The target is an RF-1 domain-containing protein from Lentisphaerota, possibly a single domain of it.

Target sequence: MENRDDFLKLDDSALSACCELEFFKGSGNGGQKRNKTSSAVRVHLKAFDLSASDCTERSQHRNRANALAKLRHSLALTVRETPAEPPERMECALNHPSYPLFLAHLLDVAAEQGWELKPAAARLGVTPTALVKLFARDPALWTHVNAARTAAGLPALRRP

Starting nanobody, numbered sequentially along the chain: QVQLVESGGGLVQAGASLRLSCAASGSIDDINIPIMGWYRQAPGKQRELVAAIIIGDGSTNYADSVKGRFTISRDRAKNMVYLQMNSLKPEDTAVYYCNFHYLEFYQAEDSWGQGTQVTVSS

A model of the two together, with the target as the first chain:
Amino acid sequence: MENRDDFLKLDDSALSACCELEFFKGSGNGGQKRNKTSSAVRVHLKAFDLSASDCTERSQHRNRANALAKLRHSLALTVRETPAEPPERMECALNHPSYPLFLAHLLDVAAEQGWELKPAAARLGVTPTALVKLFARDPALWTHVNAARTAAGLPALRRP
Amino acid sequence: QVQLVESGGGLVQAGASLRLSCAASGSIDDINIPIMGWYRQAPGKQRELVAAIIIGDGSTNYADSVKGRFTISRDRAKNMVYLQMNSLKPEDTAVYYCNFHYLEFYQAEDSWGQGTQVTVSS
Repeated sequence: MENRDDFLKLDDSALSACCELEFFKGSGNGGQKRNKTSSAVRVHLKAFDLSASDCTERSQHRNRANALAKLRHSLALTVRETPAEPPERMECALNHPSYPLFLAHLLDVAAEQGWELKPAAARLGVTPTALVKLFARDPALWTHVNAARTAAGLPALRRP
Repeated sequence: QVQLVESGGGLVQAGASLRLSCAASGSIDDINIPIMGWYRQAPGKQRELVAAIIIGDGSTNYADSVKGRFTISRDRAKNMVYLQMNSLKPEDTAVYYCNFHYLEFYQAEDSWGQGTQVTVSS
């Protein structure tokens, strides 16, 4: 199990098995309930040295699921694979289980095209306006695309 | 939450070298830093890219005016980024800013240092 997409395709149980897990007390503020159990979870994926954690739920099980979702999102945003393969469909809801894989492939194409909007849109088979709207749906994606464009010497995109 | 501090600036003569350092601190346990860079702003001009590292694909990018003279590098273990500036010219005079783009809890943020002055006299 060595490339980004292999990890993104795993279910939570299998992905957890690829991570080091840490359980700890959450840093909740002003709560009425004094929880002495270590319900917060941190996951660390050694293969890419990426970490995520969650402490928003009272259930350790739910916090682990949330941390893995954050890990998948971060992995998709930050790790590129070549050659880029466009997503099979240019539609994916933000909360769909396939969204991290969709996001990863979308960004592989964008990066392969030097973060230039028109070549990326052409490679993806969409209009530049549609691509900008896809980027804008996810605030972290939007900020990341603009950071990458700035690092490539390009002007930032304007919100649609 | 991430704080950046630049160091290594100063006044030097043309042809000299300087090495800028940028140290990241703060709560970084769950922070992924996919893009690191150096920018500069000369008096009366807009801030411009000098050099950047994009971690995910391992690429670096340099402004045309500094290619072959400047080198960006990083120390992942120390959360440091460096700019080695060789063969400095008067037109390199500017305030140099370090920038980290990082991800935290489904959010992406940029952190900027306060800047360090580099002055190159002829």

All structures and effects on binding described here are computed, and none has been tested by experiment.

The first step introduces I35M and A108N into the nanobody, and computed binding falls sharply. In the starting design, Ile35 of CDR1 rests against His144, Ala147 and Ala148 on a target helix, while Ala108 of CDR3 meets Ala140 and Thr143 further along it. The variant cannot be placed reliably on the target. A longer methionine or a larger, polar asparagine may fit this surface poorly, but their effects cannot be separated.

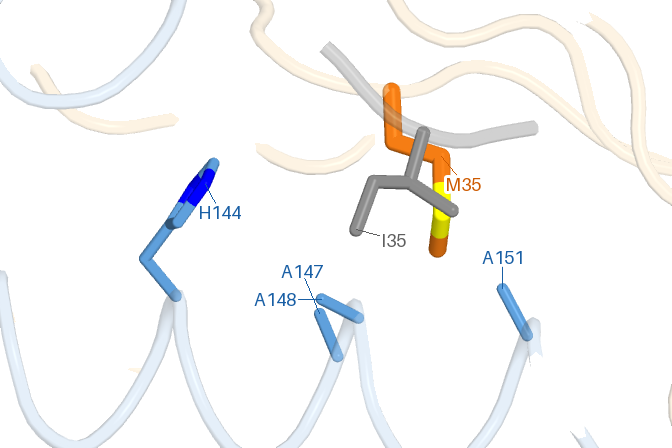
I35M beside target His144, Ala147, Ala148 and Ala151, with the old side chain gray, the new one orange and the target's residues blue. Throughout, dashed lines are the polar contacts of just the one model drawn; some don't hold up in repeat predictions, and the text doesn't count them.

With D29Q, N61V and L103T, again applied to the starting design, computed binding goes down steeply. The binder's Asp29 only grazes the target, but Asn61 of CDR2 hydrogen-bonds to the backbone of target Ala151 and Ala152, and Leu103 of CDR3 covers target Ser74, Leu77 and Thr78. No dependable complex emerges. Valine has no side-chain group for those bonds and threonine offers less nonpolar surface than leucine, so either could contribute.

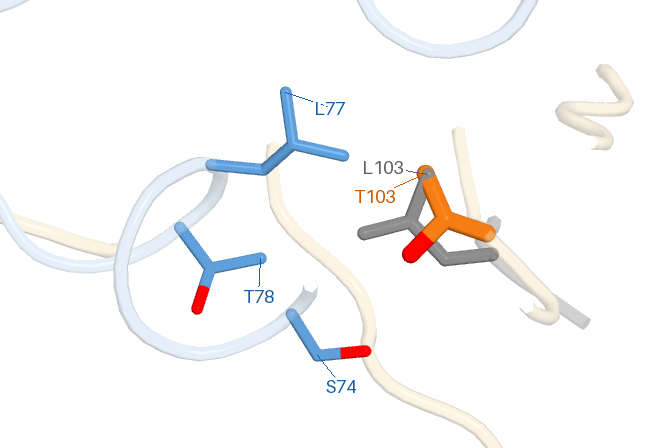
L103T with target Ser74, Leu77 and Thr78.

Combining N32D, L103F and F105Y also brings a large drop in computed binding. Asn32 of CDR1 originally lies against target Leu50 and hydrogen-bonds to Ser74, and the binder's Phe105 leans on target Lys70. The variant's placement is uncertain, leaving it unclear whether the trouble is the new charge at 32, the ring at 103 or the hydroxyl at 105.

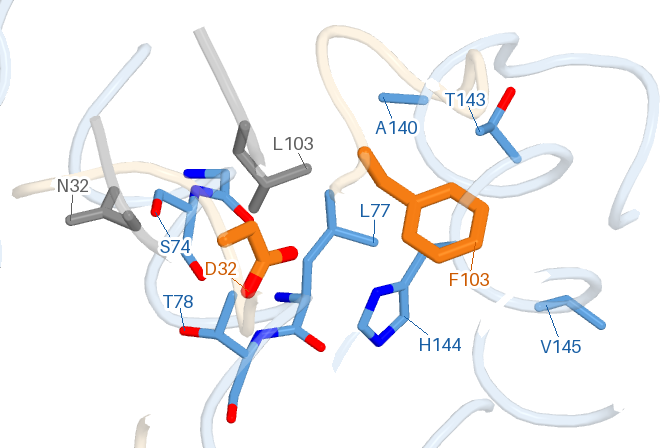
L103F and N32D, with the variant laid onto the earlier pose, near target His73, Ser74, Leu77 and Thr78.

The substitutions D30S, Y106S and E109S leave computed binding about the same. Serine at 30 gives up a salt bridge to target Arg42 and a hydrogen bond to Ser53. Serine at 106 keeps contact with target Lys70 but loses tyrosine's contact with His73 and its bond to the Ala69 backbone, while Glu109 hardly reached the target anyway. These interactions seem dispensable in this setting, and the starting design remains the best design so far.

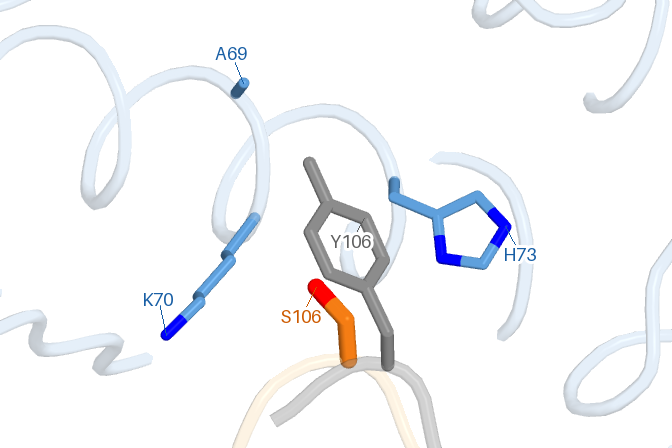
Y106S with target Ala69, Lys70 and His73.

Computed binding goes up with I33V, P34Q and Y106D. In CDR1, Gln34 keeps proline's contacts with target Thr78 and His144 and adds hydrogen bonds to both, its amide bridging two helices. Asp106 gives up the bond to target Ala69 but hydrogen-bonds to His73 and stays against Lys70, whose positive charge should suit it. Val33 only brushes target Thr78. Elsewhere, the binder's Ile54 gains contact with target Trp115 and Ala148, while Arg76 of the framework loses its salt bridge to target Asp49. The new hydrogen bonds plausibly explain the gain, and all three substitutions are carried forward.

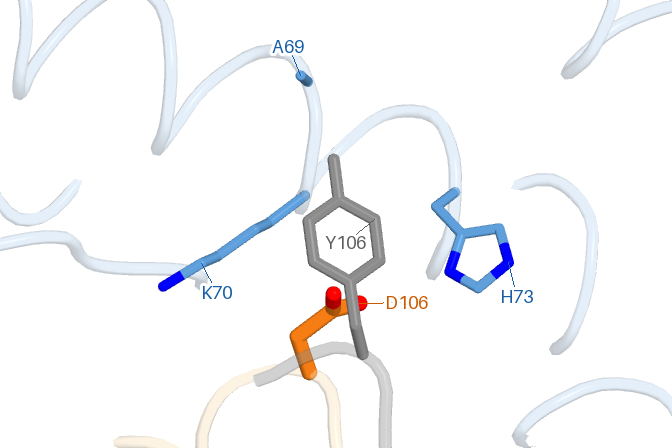
Y106D with target Ala69, Lys70 and His73.

Adding I54F and G56A in CDR2 raises computed binding greatly. Where Ile54 touched target Trp115 and Ala148, phenylalanine also reaches Ala151 and Ala152. A broad ring is a natural partner for a tryptophan bordered by small, nonpolar alanines. Ala56 rests against target Arg80, replacing glycine's backbone hydrogen bond to it. The binder's Asn32 gains a bond to target Thr78, though Gln34 loses its bond to His144. Fuller nonpolar packing is a likely cause, but the credit belongs to the pair, which joins the best design so far.

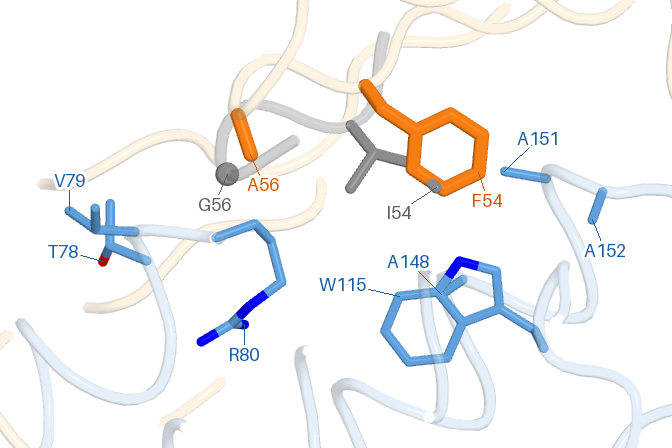
I54F and G56A with target Arg80, Trp115, Ala148, Ala151 and Ala152.

The next step makes Q34L, F54I and A108S, and computed binding drops far below the best design so far. Leucine cannot reproduce the hydrogen bond from Gln34 to target Thr78, isoleucine withdraws the ring from Trp115, and serine adds a hydroxyl near Ala140. No reliable pose is found. Isoleucine served at 54 in earlier designs, so that reversal alone may not account for the lost pose.

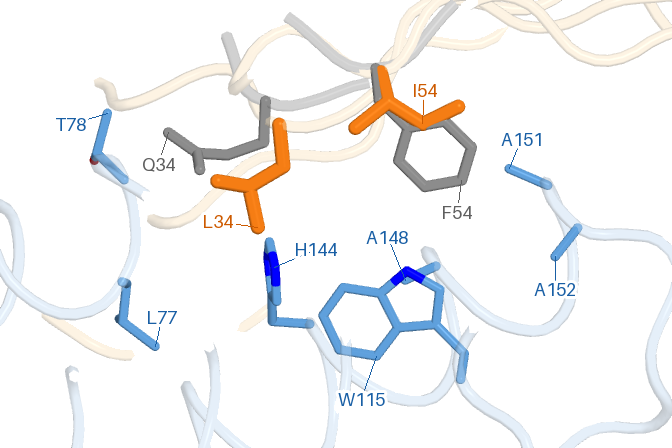
F54I and Q34L, with the variant laid onto the earlier pose, near target Thr78, Trp115, His144 and Ala148.

D30S, F105N and D106Y together lower computed binding markedly. In the best design so far, Phe105 has come to lie across the target strand at Ser51, Ala52 and Ser53. Asparagine reaches only Ser53, bonding to its backbone. Ser30 loses the salt bridge to target Arg42, while Tyr106 adds contact with His73. Since D30S appeared earlier in a neutral combination, the lost ring at 105 or lost charge at 106 may matter more here.

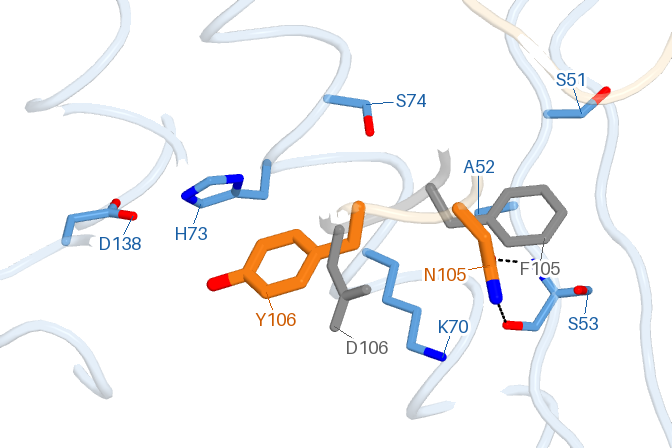
D106Y and F105N with target Ser51, Ala52, Ser53, Lys70 and His73.

A steep fall in computed binding follows N61P, L103Y and F105M. Proline removes the amide that bonds to the backbone of target Ala151 and Ala152, and may also distort the binder's own backbone. Tyrosine adds bulk where leucine met target Ser74 and Leu77, and methionine replaces the ring on the strand. Without a trustworthy model of the complex, no single substitution can be blamed.

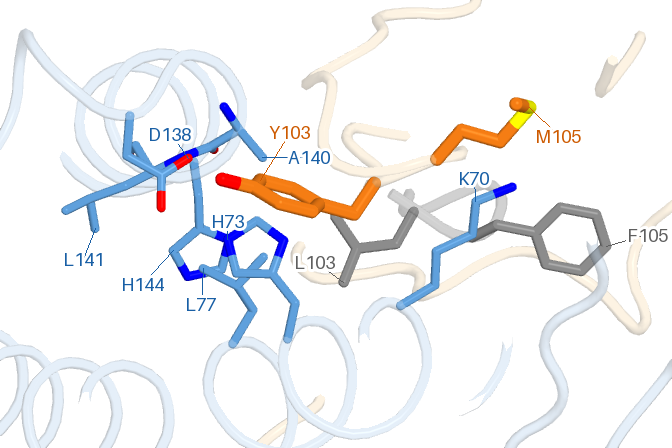
L103Y and F105M, with the variant laid onto the earlier pose, near target Lys70, His73 and Leu77.

With L103E and D106S, computed binding again goes down heavily. The nanobody adopts a different pose, in which Glu103 forms a salt bridge with target Lys70 and Ser106 leaves that lysine to skim Ala140. A carboxylate probably suits the nonpolar surface of target Leu77 poorly, and the new ion pair does not appear to compensate.

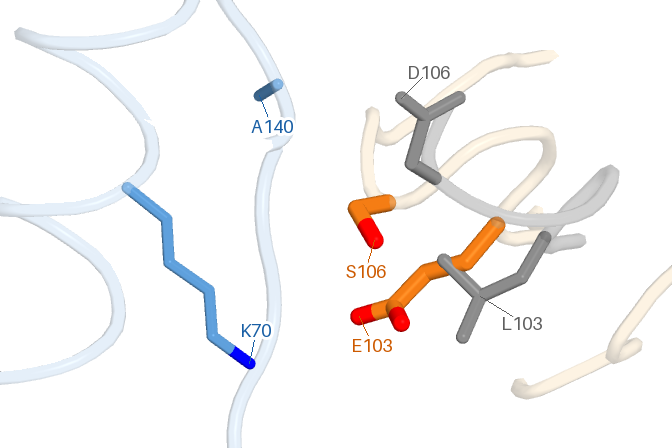
D106S and L103E, with the old binder laid onto the new pose, near target Lys70 and Ala140.

The set D30Y, Q34S and F54M sends computed binding well down. Tyrosine cannot form the salt bridge with target Arg42, serine may be too short to reach Thr78 as glutamine does, and methionine lacks a flat face for Trp115. These explanations remain tentative because the variant has no convincing pose.

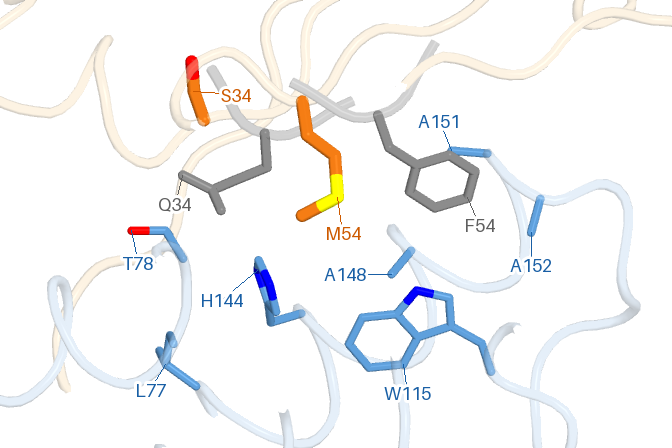
F54M and Q34S with target Thr78, Trp115, His144 and Ala148.

Introducing D30W, H101S and F105S costs a great deal of computed binding. His101 of CDR3 had covered target Thr143, His144 and Ala147 and hydrogen-bonded to His144, whereas serine scarcely reaches Ala147. Ser105 exchanges packing along the strand for a bond to the backbone of target Ser53, and Trp30 touches Arg42 without the salt bridge. The pose shifts, and the binder's Asn32 and Gln34 both lose their bonds to target Thr78. Removing two rings from CDR3 probably leaves too little support.

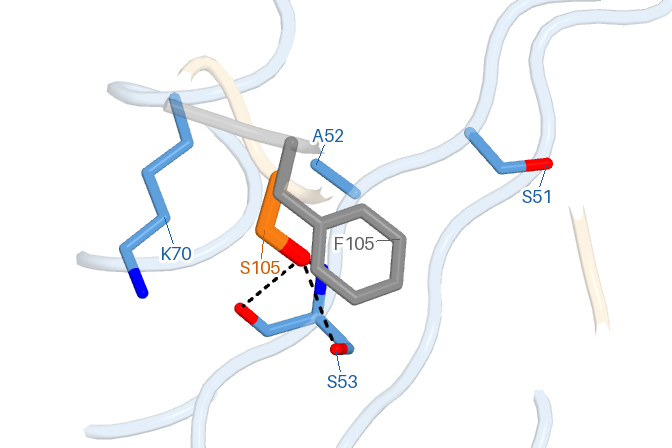
F105S with target Ser51, Ala52, Ser53 and Lys70.

Computed binding declines sharply with Q34I, H101L and D106Y. Ile34 still meets target Thr78 and His144, and Leu101 still meets His144 and Ala147, but neither retains its predecessor's hydrogen bond. Tyr106 again adds contact with target His73, while the binder's Asn32 and Asn61 each lose a bond. The result suggests that nonpolar contact alone is insufficient around target Thr78 and His144.

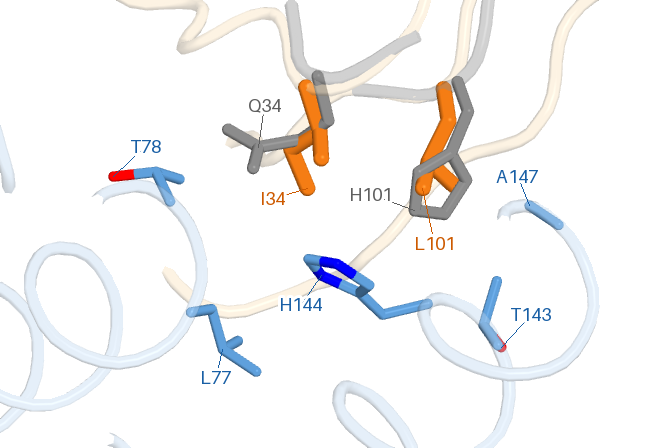
H101L and Q34I with target Thr78, Thr143, His144 and Ala147.

A step with L103Y, F105W and A108T, all in CDR3, moves computed binding up. Tyr103 preserves leucine's contacts with target Ser74 and Leu77, and also lies against His73 and hydrogen-bonds to it. Trp105 moves from phenylalanine's site to span target Asp54, Cys55 and Lys70. Thr108 stays on target Ala140 and bonds to the backbone of Ala140 and His144, while Gln34 regains its bond to His144. All three substitutions are kept. The earlier loss with L103Y therefore probably reflects its companions, N61P and F105M.

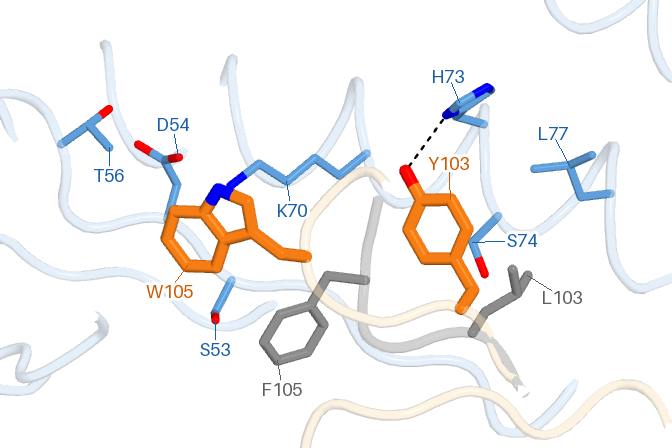
F105W and L103Y with target Asp54, Lys70, His73, Ser74 and Leu77.

Applied to this new best design so far, N32G, I35T and D106N cut computed binding severely. Glycine removes a side chain that rests on target Leu50 and bonds to Ser74. Threonine brings a hydroxyl to the nonpolar patch of target Ala147, Ala148 and Ala151, and asparagine removes the negative charge beside Lys70. The variant has no reliable pose from which to distinguish these effects.

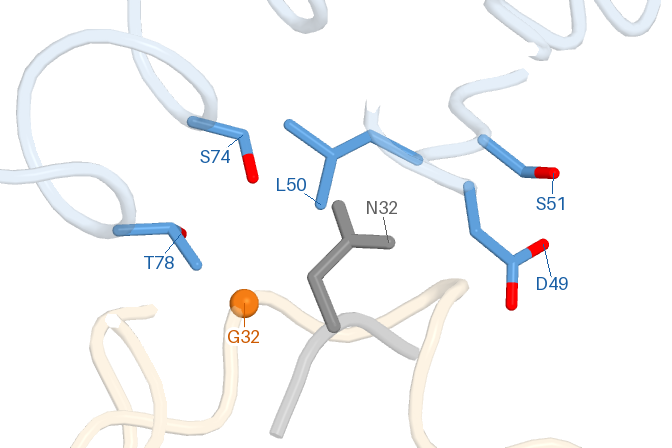
N32G, with the variant laid onto the earlier pose, near target Leu50, Ser51 and Ser74.

The best design overall carries I33V, P34Q, I54F, G56A, L103Y, F105W, Y106D and A108T. Its interface is modelled with confidence, and its computed binding is far above that of the start.

Final sequence: QVQLVESGGGLVQAGASLRLSCAASGSIDDINVQIMGWYRQAPGKQRELVAAIFIADGSTNYADSVKGRFTISRDRAKNMVYLQMNSLKPEDTAVYYCNFHYYEWDQTEDSWGQGTQVTVSS

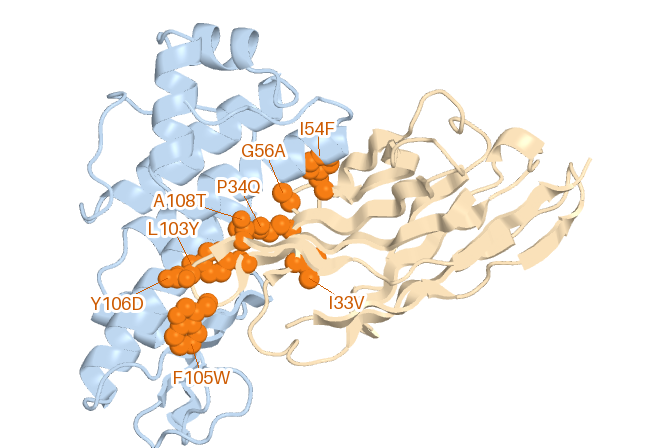
The whole final complex, with the target pale blue, the binder pale orange and the side chains that differ from the start as orange spheres.

The predictions favor a binder that covers the target's nonpolar patches and hydrogen-bonds to the polar groups between them, though every substitution was tested alongside others. Target Trp115 and the alanines from 147 to 152 suit nonpolar side chains, here Phe54 and Ile35, with Asn61 bonding to the backbone at the helix end. Around target Thr78 and His144, the preference is for side chains that both pack and hydrogen-bond, such as Gln34 and His101, supported by Thr108 near target Ala140. The helix from target Lys70 to Leu77 and the adjacent strand accommodate large aromatics, Tyr103 and Trp105, together with Asn32 at target Ser74 and Asp106 beside Lys70. The binder's Asp30 pairs with target Arg42, although that salt bridge is not always needed.

The predictions disfavor combinations that shrink the rings at binder positions 54, 101 or 105, remove the amides at 32, 34 or 61, replace Ile35, or put a charged or small polar residue at 103.